The target is a DUF6152 family protein from Sphingomonas.

Target sequence: MKRFLALSIVAASLATSGTTQAHHSFAMFDRTKEIQLKDAVVAKWEWTNPHIWLFVIVPPGKKGAGKYSIEGGSTGLLRRQGWDKNALKEGDKVTVYYSPLKNGEQGGSLLAVVFPNGRTLGARLDQLRSSE

Starting minibinder sequence: SEEEDEAIEKLFLKLLKEAKKIVKLLKDKKLSVKEAFKILKLLYKYVIKELKKEGKFSDKEIKEMAKMVIKYLALFIFFDEGDTSDIDEIFKE

Modelled complex:
């Protein structure tokens, strides 16, 4: 089966991890950092347990172009935070904030999504850490 | 170049409407994976034609730009499904 996954995510996963399950470890994320993906295109919004997944594409021609696999918490946790299975759909153009993987792969832990109209789901890193 | 990058991004976003239709048809089982690749091949030829109209790029540049646009459309359509077919077949004559 010849697979030309010119997808940097698949190649990077093979280069940086001995198992696929290493990508799901909580310790894999640098939760002190926040990365912005401006004008990302939603490829999939997987509303599943024990983790939801947000898959986005930064369009070709933009800096950081490629596939990003962003993990969230459980559906129950996210529902309490205002998300639901219909929060995002394929083709949505959004700004995504996430905490990166320590291994440098394209992906991480979901923080927030900002829609074109300015509506926000989730919380940015500074909002989570603010005691004001 | 910046002009090439802007053209690639613009065409990807323009054709995202068509890619969304392909995703829906695949999910509804009204289109096979094989048929989706045939449509991507037609879109590849369309992108080449559109880039030639601009008159700003060499034939080599146009071919590489069009491949990039189509690879990203395919990524959107088939995201994380595993490689069930050879995407490079789209670009062969």
């Amino acid at each position: 089966m010849k697979r030309f996954l010119a997808l940097s995510i698949v190649a990077a996963s093979l280069a940086t991890s001995g198992t696929t399950q290493a990508h799901h470890s909580f310790a894999m994320f640098d939760r002190t950092k926040e990365i912005q993906l401006k004008d990302a295109v939603v490829a999939k919004w997987e509303w599943t347990n024990p983790h939801i997944w947000l898959f986005v594409i930064v369009p070709p021609g933009k800096k950081g172009a490629g596939k990003y696999s962003i993990e969230g918490g459980s559906t129950g946790l996210l529902r309490r935070q205002g998300w639901d299975k219909n929060a995002l759909k394929e083709g949505d153009k959004v700004t995504v904030y996430y905490s990166p993987l320590k291994n440098g792969e394209q992906g991480g832990s979901l923080l927030a999504v900002v829609f074109p109209n300015g509506r926000t789901l989730g919380a940015r890193l500074d909002q989570l850490r603010s005691s004001e | 170049s910046e002009e090439e990058d802007e053209a690639i991004e613009k065409l990807f976003l323009k054709l995202l409407k068509e890619a969304k239709k392909i995703v829906k048809l695949l999910k509804d089982k009204k289109l096979s994976v094989k048929e989706a690749f045939k449509i991507l091949k037609l879109l590849y030829k369309y992108v080449i034609k559109e880039l030639k109209k601009e008159g700003k790029f060499s034939d080599k540049e146009i071919k590489e730009m069009a491949k990039m646009v189509i690879k990203y459309l395919a990524l959107f359509i088939f995201f994380d499904e595993g490689d069930t077919s050879d995407i490079d077949e789209i670009f062969k004559e």

Nothing was measured in the laboratory: every structure and every outcome here is a computational prediction.

## Design 1: Phe79→Ile

In the starting binder, the first baseline, loop residue Phe79 lay against the target's Ala43, Phe55, Ile57 and Lys67. Phe79→Ile boosted predicted binding, and this design became the baseline.

Isoleucine traded target Ile57 for Lys44, and the binder shifted, drawing its Leu75 away from target Ile57 and Lys67. A compact, β-branched side chain may have fitted these strands better in this setting.

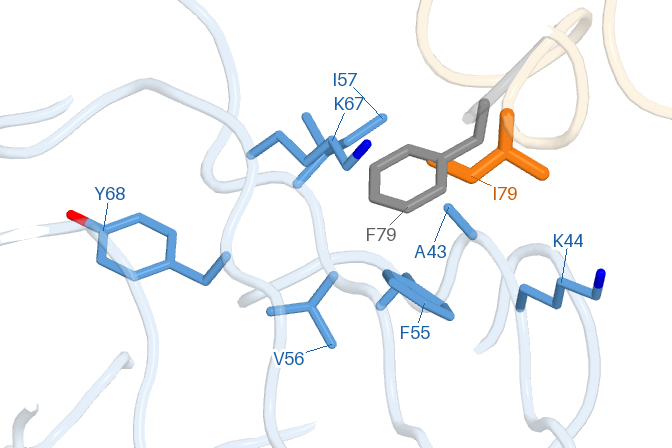
Phe79→Ile, with the old side chain gray, the new one orange, and target residues including Ala43, Lys44, Phe55 and Lys67 blue. In every panel, a dashed line is a polar contact in that particular model; the text counts only contacts that most of the models share.

## Design 2: Lys27→Tyr, Phe76→Val, Ile79→Lys

Binder Lys27 formed a salt bridge with target Glu90, Phe76 covered target Val41, Ala43, Ile57, Glu90 and Gly91, and Ile79 occupied the adjoining patch. With all three mutated, predicted binding deteriorated sharply, and the baseline stood.

No reliable binding arrangement emerged. The loss of a charge pair, a smaller hydrophobic anchor and a new positive charge near target Lys44 and Lys67 could each have contributed.

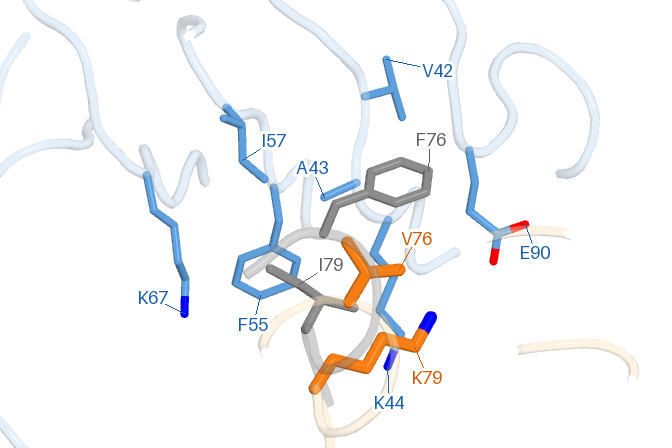
Phe76→Val and Ile79→Lys laid onto the baseline pose, near target Ala43, Lys44, Phe55, Ile57 and Lys67.

## Design 3: Glu9→Ala, Met68→Phe, Ile79→Leu

Binder Glu9 touched target Lys62 and shared a backbone hydrogen bond with target Pro60. Met68 also met that proline, while Ile79 sat on the strands. Relative to the baseline, the three mutations greatly weakened computed binding and were discarded.

In a shifted pose, Ala9 lacked the hydrogen bond, Phe68 only grazed the target, and Leu79 missed target Lys44. Both ends of the interface appeared to loosen, though no single mutation could be blamed.

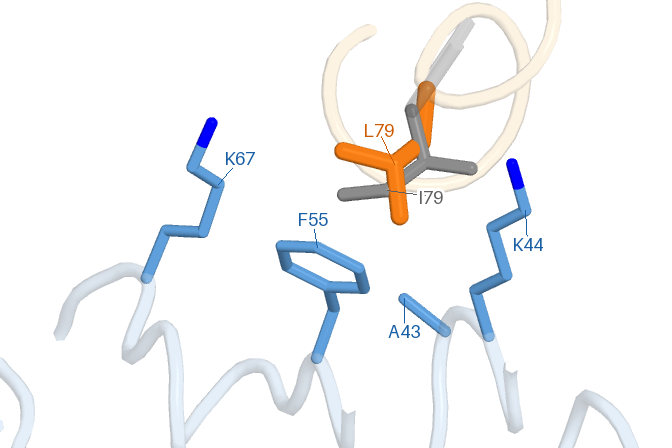
Ile79→Leu beside target Ala43, Lys44, Phe55 and Lys67.

## Design 4: Ile79→Tyr

Binder Ile79 rested on target Ala43, Lys44, Phe55 and Lys67. Ile79→Tyr made the binder inferior to the baseline in predicted binding, so isoleucine stayed.

Tyrosine formed hydrogen bonds with both lysines but left Ala43, and binder Asp80 lost its salt bridge to target Lys44. The new polar contacts apparently did not repay what the larger side chain disturbed.

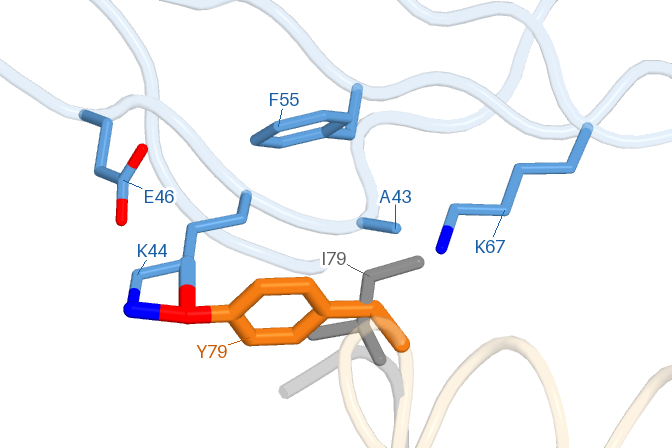
Ile79→Tyr with target Ala43, Lys44, Glu46, Phe55 and Lys67.

## Design 5: Leu16→Thr

Leu16, in the binder's first helix, leaned on target Val41. In this binder, Leu16→Thr greatly reduced predicted binding and was dropped.

The binder adopted a different pose, with Thr16 hydrogen-bonded to target Asn103. Threonine is shorter and more polar than leucine, and probably could not supply the hydrophobic contact that helped locate the helix.

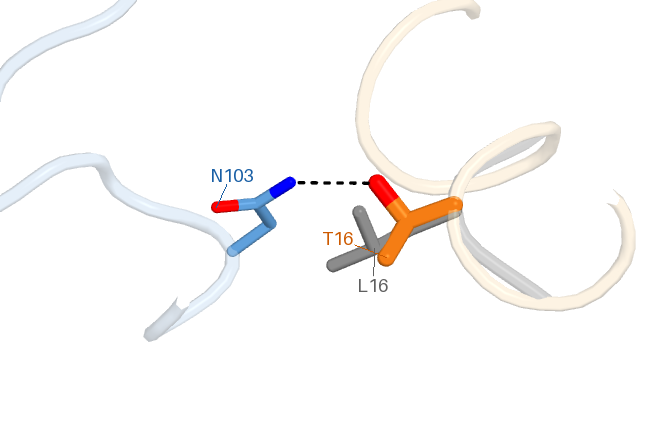
Leu16→Thr near target Asn103, with the old binder laid onto the new pose.

## Design 6: Asp5→Asn

Near the binder's amino terminus, Asp5 touched Gly61 in a target loop. With Asp5→Asn, modelled binding held about steady, and the baseline was retained.

Asparagine made the same contact. It has nearly the shape of aspartate without the charge, suggesting that charge mattered little here.

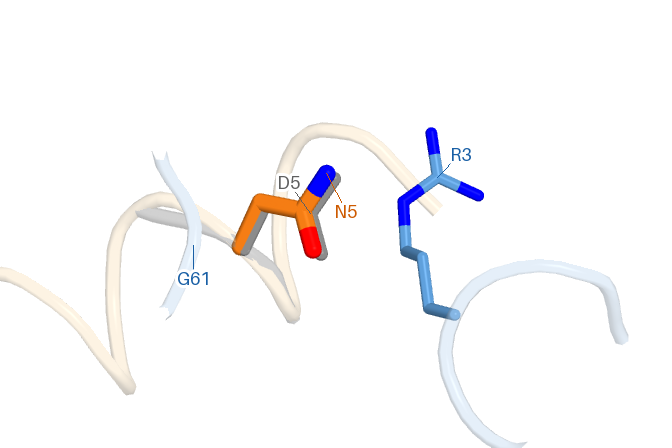
Asp5→Asn with target Arg3 and Gly61, the old binder laid onto the new pose.

## Design 7: Phe12→Met, Leu13→Gln, Tyr72→Ile

Binder Phe12 and Tyr72 both lay against target Pro59 and Pro60. Tyr72 also reached target Ile57, Ala65 and Gly66, hydrogen-bonding to the glycine's backbone, whereas Leu13 only skimmed the surface. Against the baseline, predicted binding fell steeply, and none of the three mutations was kept.

The binder could not be placed with confidence. Aromatic rings pack well against proline, so removing two was a plausible cause, although the glutamine may have contributed.

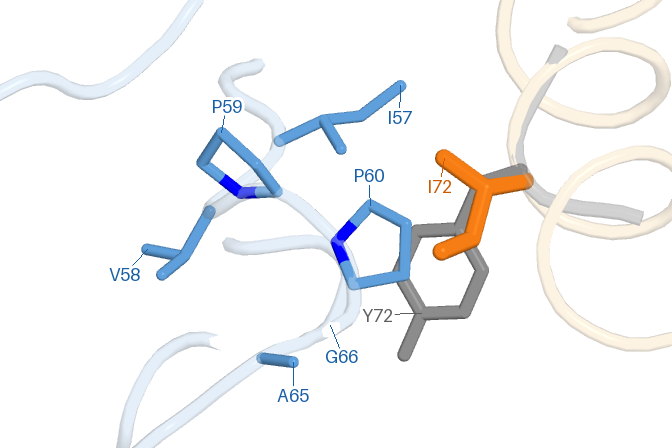
Tyr72→Ile laid onto the baseline pose, near target Ile57, Pro59, Pro60, Ala65 and Gly66.

## Design 8: Glu9→Ser, Lys20→Val, Glu81→Tyr

Binder Glu9 contacted target Pro60 and Lys62, Lys20 brushed target Glu90 and Gly91, and Glu81 had no consistent partner. Together, the three mutations made the binder superior in predicted binding, and all were carried into a new baseline.

Ser9 and Val20 touched the target only lightly, and Tyr81 found no lasting contact. The pose shifted, however, bringing binder Leu13 onto target Pro59 and Leu75 back onto target Ile57 and Lys67, at the cost of Tyr72's hydrogen bond. The gain may have come from this repacking, which could not be traced to any one mutation.

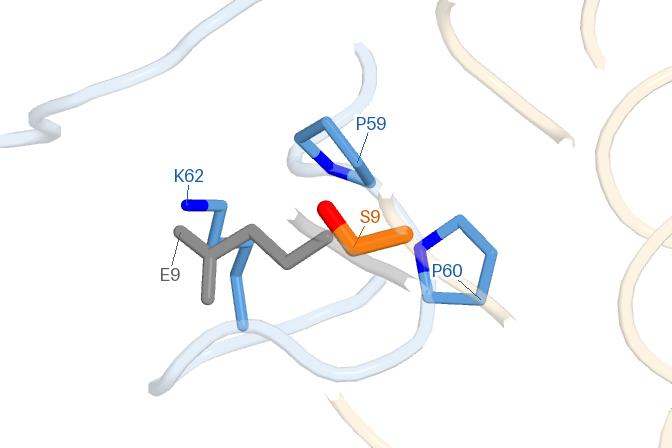
Glu9→Ser beside target Pro59, Pro60 and Lys62.

## Design 9: Lys27→Phe

Lys27, on the binder's first helix, still paired with target Glu90. Lys27→Phe reduced expected binding severely, and lysine was kept.

The prediction gave no dependable pose. A phenyl ring cannot form a salt bridge, which suggested that a positive charge opposite the glutamate helped hold the binder in place.

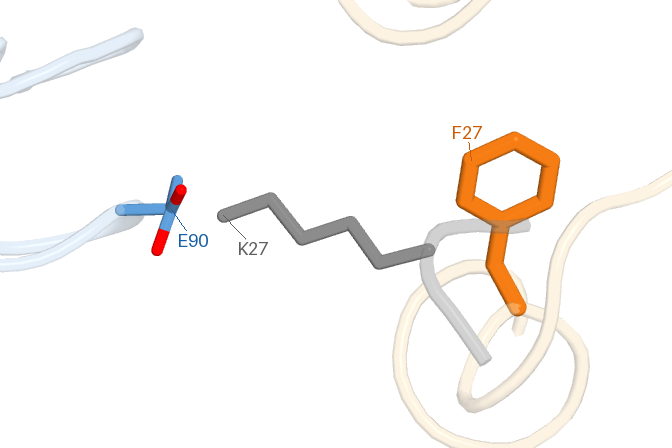
Lys27→Phe laid onto the baseline pose, beside target Glu90.

## Design 10: Asp5→Asn revisited

In the current baseline, binder Asp5 still met target Gly61. The result for Asp5→Asn was that predicted binding stayed roughly level, and the mutation was not adopted.

Asn5 kept the glycine contact despite a shift in pose. The charge thus seemed dispensable in two backgrounds.

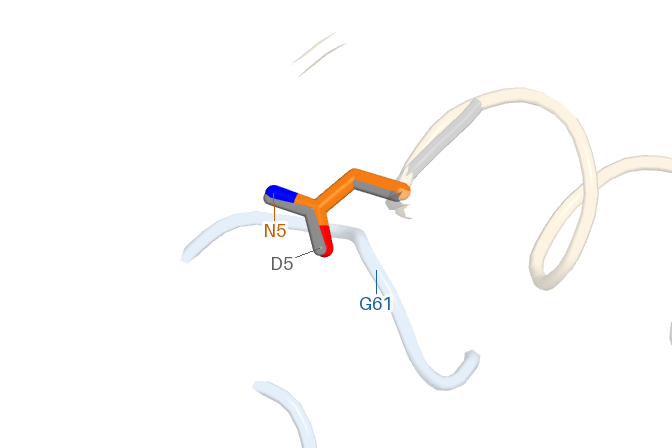
Asp5→Asn beside target Gly61.

## Design 11: Leu13→Ile, Lys27→Arg, Tyr81→Trp

Binder Leu13 touched target Pro59, Lys27 bridged to target Glu90, and Tyr81 had no regular partner. After all three substitutions, computed binding persisted essentially unchanged, and the baseline remained.

As the pose shifted, Ile13 moved to target Lys93 and binder Val20 settled against target Glu90. Arg27 preserved the salt bridge, consistent with a need for positive charge that either basic residue could meet.

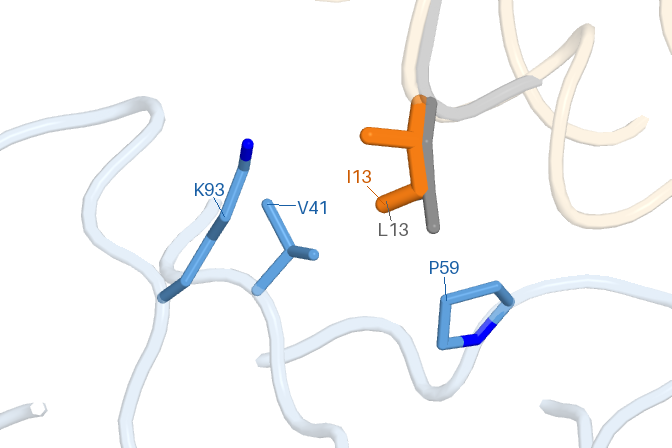
Leu13→Ile among target Val41, Pro59 and Lys93.

## Design 12: Lys34→Pro, Leu75→His, Tyr81→Leu

Of these three binder residues, only Leu75 had steady partners, target Ile57 and Lys67. The mutations left the binder far inferior to the baseline in modelled binding and were set aside.

No trustworthy complex was obtained. Histidine put a polar ring at a hydrophobic contact, while proline, lacking a backbone amide hydrogen, may have disrupted the binder's second helix. The effects could not be separated.

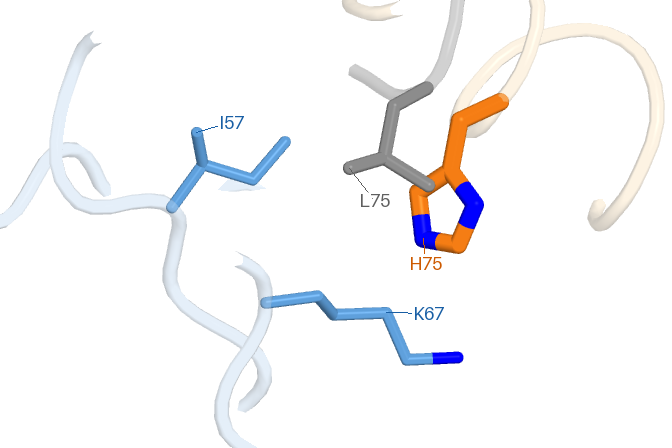
Leu75→His laid onto the baseline pose, near target Ile57 and Lys67.

## Design 13: Ile8→Met, Leu75→Ala, Ile79→Phe

Binder Ile8 met target Pro60, Leu75 met target Ile57 and Lys67, and Ile79 covered the patch around target Phe55. In this binder, the three mutations did not appreciably alter predicted binding and were not carried forward.

Met8 and Phe79 kept their predecessors' partners, while Ala75 scarcely reached the target. The shifted binder brought Leu13 and Leu16 against target Lys93 but withdrew Val23 from target Glu90. Isoleucine's earlier advantage over phenylalanine may have depended on context, or been offset by the other changes.

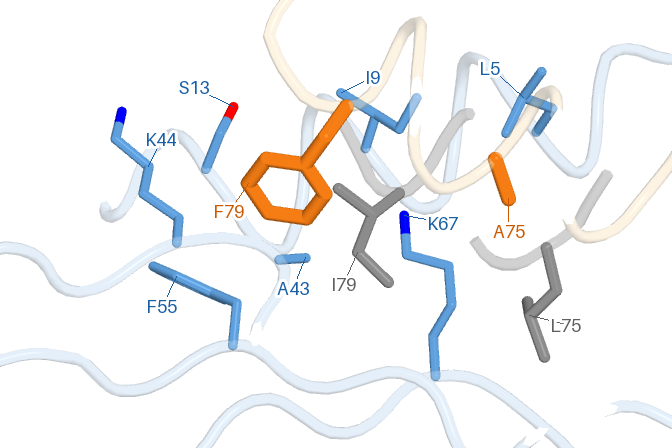
Ile79→Phe and Leu75→Ala with target residues including Ala43, Lys44, Phe55 and Lys67.

## Design 14: Tyr72→Leu

From the binder's third helix, Tyr72 spanned target Ile57, Pro59, Pro60, Ala65 and Gly66. With Tyr72→Leu alone, predicted binding deteriorated drastically, so tyrosine stayed.

The binder's placement became uncertain. Since the baseline already lacked the hydrogen bond to target Gly66, the likelier loss was the broad ring surface, which leucine could not spread across this loop.

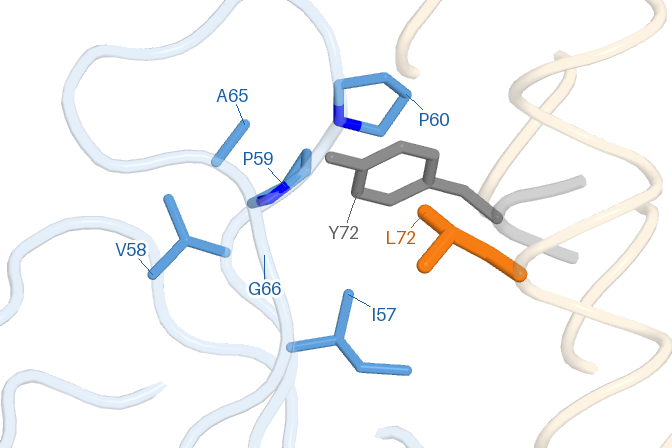
Tyr72→Leu laid onto the baseline pose, near target Ile57, Pro59, Pro60, Ala65 and Gly66.

## Design 15: Asp5→Phe, Val33→Leu, Leu75→Gln

Binder Asp5 touched target Gly61, Leu75 lay on target Ile57 and Lys67, and Val33 made no persistent contact. Relative to the baseline, the triple mutant's expected binding was far weaker, and it was rejected.

Phe5 kept the glycine contact, but Gln75 only brushed leucine's former partners. In the shifted pose, binder Leu13 left target Pro59 while Ser9 gained a hydrogen bond to the backbone of target Pro60. Because alanine had been tolerated at position 75, glutamine's polarity was a likelier liability than lost packing alone, although neither was tested singly.

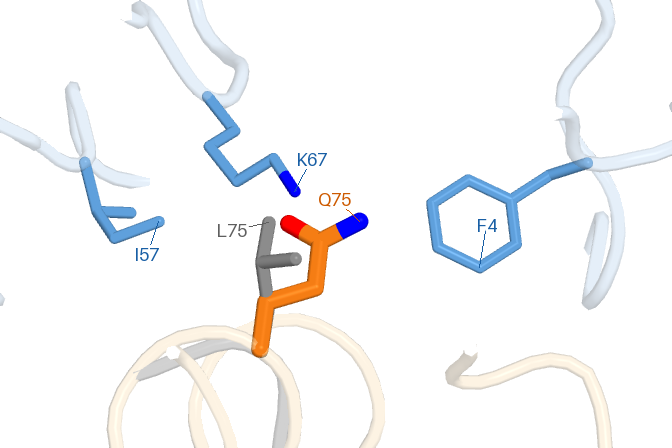
Leu75→Gln with target Phe4, Ile57 and Lys67, the old binder laid onto the new pose.

## Design 16: Ile8→Leu, Val33→Ile, Tyr81→Phe

Binder Ile8 rested on target Pro60, while Val33 and Tyr81 had no stable target contacts. These three mutations left predicted binding on par with the baseline, which was kept.

The pose shifted, and Leu8 touched target Gly61 as well as Pro60. The other two positions remained unengaged. Position 8 appeared to accept several hydrophobic shapes.

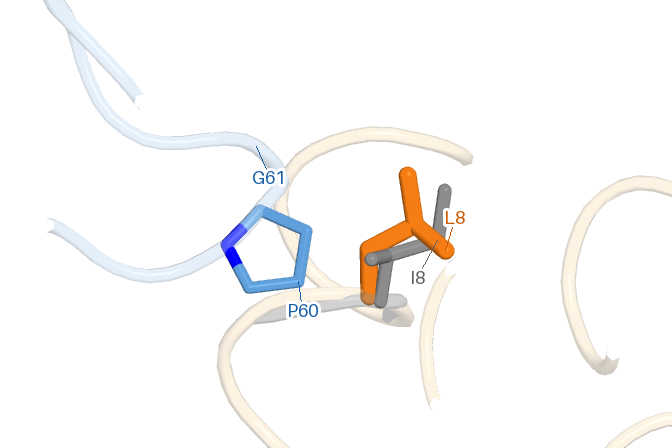
Ile8→Leu beside target Pro60 and Gly61, with the old binder laid onto the new pose.

## Design 17: Ile79→Leu

Binder Ile79 still contacted target Ala43, Lys44, Phe55 and Lys67. Made on its own, Ile79→Leu reduced computed binding greatly and was discarded.

There was no convincing pose whose contacts could explain the loss. The two residues are isomers, so shape or backbone preference in this binder loop presumably mattered beyond hydrophobicity. The same mutation may have contributed to the decline in design 3.

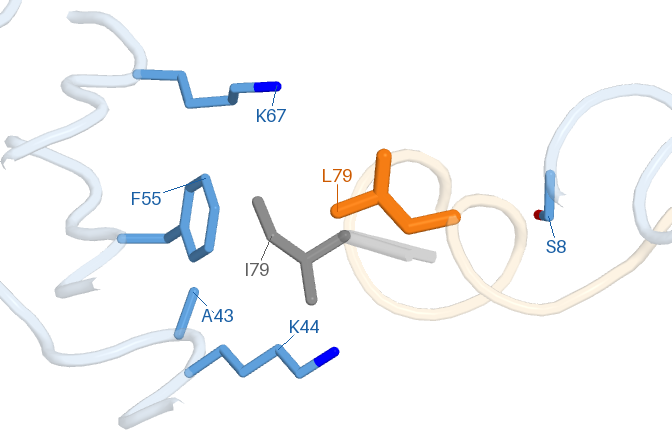
Ile79→Leu laid onto the baseline pose, near target Ala43, Lys44, Phe55 and Lys67.

## Design 18: Phe12→Met, Phe37→Leu, Tyr81→Phe

Binder Phe12 lay over target Pro59 and Pro60, whereas Phe37, in the second helix, and Tyr81 had no steady target partners. With the three mutations, predicted binding deteriorated heavily, and the baseline stood.

No well-defined pose resulted. Tyr81→Phe had been tolerated in design 16, and both designs containing Phe12→Met fared poorly, pointing toward the loss of the ring over the prolines. An effect of Phe37→Leu on the binder's own fold could not be excluded.

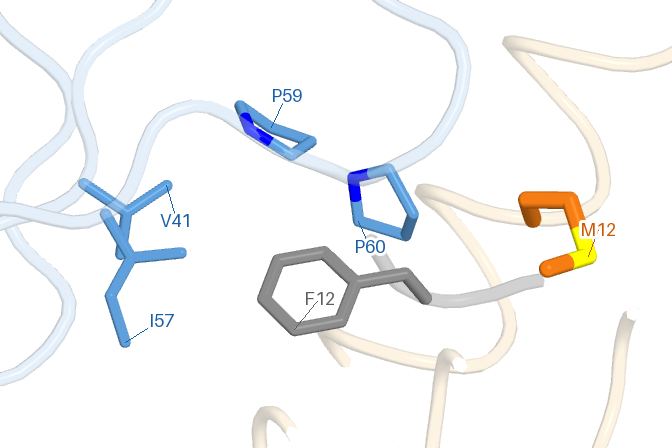
Phe12→Met laid onto the baseline pose, near target Val41, Ile57, Pro59 and Pro60.

## What the predictions favored

The best binder was design 8, carrying Glu9→Ser, Lys20→Val, Phe79→Ile and Glu81→Tyr. Its predicted binding was far better than that of the starting binder, and its interface was modelled with confidence.

Final sequence: SEEEDEAISKLFLKLLKEAVKIVKLLKDKKLSVKEAFKILKLLYKYVIKELKKEGKFSDKEIKEMAKMVIKYLALFIFIDYGDTSDIDEIFKE

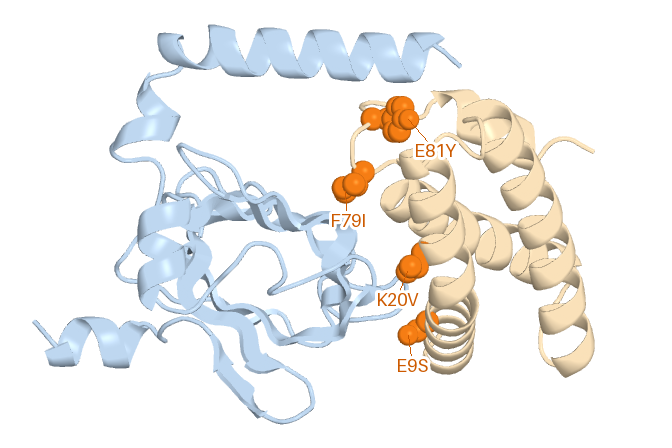
The whole final complex, with the target pale blue, the binder pale orange and the side chains that differ from the start as orange spheres.

The predictions favored a largely hydrophobic binder face with aromatic rings against the target's Pro59 and Pro60. The evidence was direct for binder Tyr72 and suggestive for Phe12, with Ile8, Leu13 and Met68 packing around the same prolines. On the target's strands, the preferred binder residues were Leu16 against Val41, Ile79 against Ala43 and Phe55, and probably Phe76 across Val41, Ala43 and Ile57. Salt bridges completed the interface: lysine or arginine at binder position 27 paired with target Glu90, and binder Asp80, never mutated, with target Lys44.

Binder positions 5, 8, 13 and 81 tolerated conservative changes. The predictions disfavored threonine at 16, phenylalanine in place of the charge at 27, leucine in place of the ring at 72, and leucine or tyrosine at 79, where exact shape seemed to count. Polar residues at 75 also looked best avoided, though that evidence came only from combined mutations.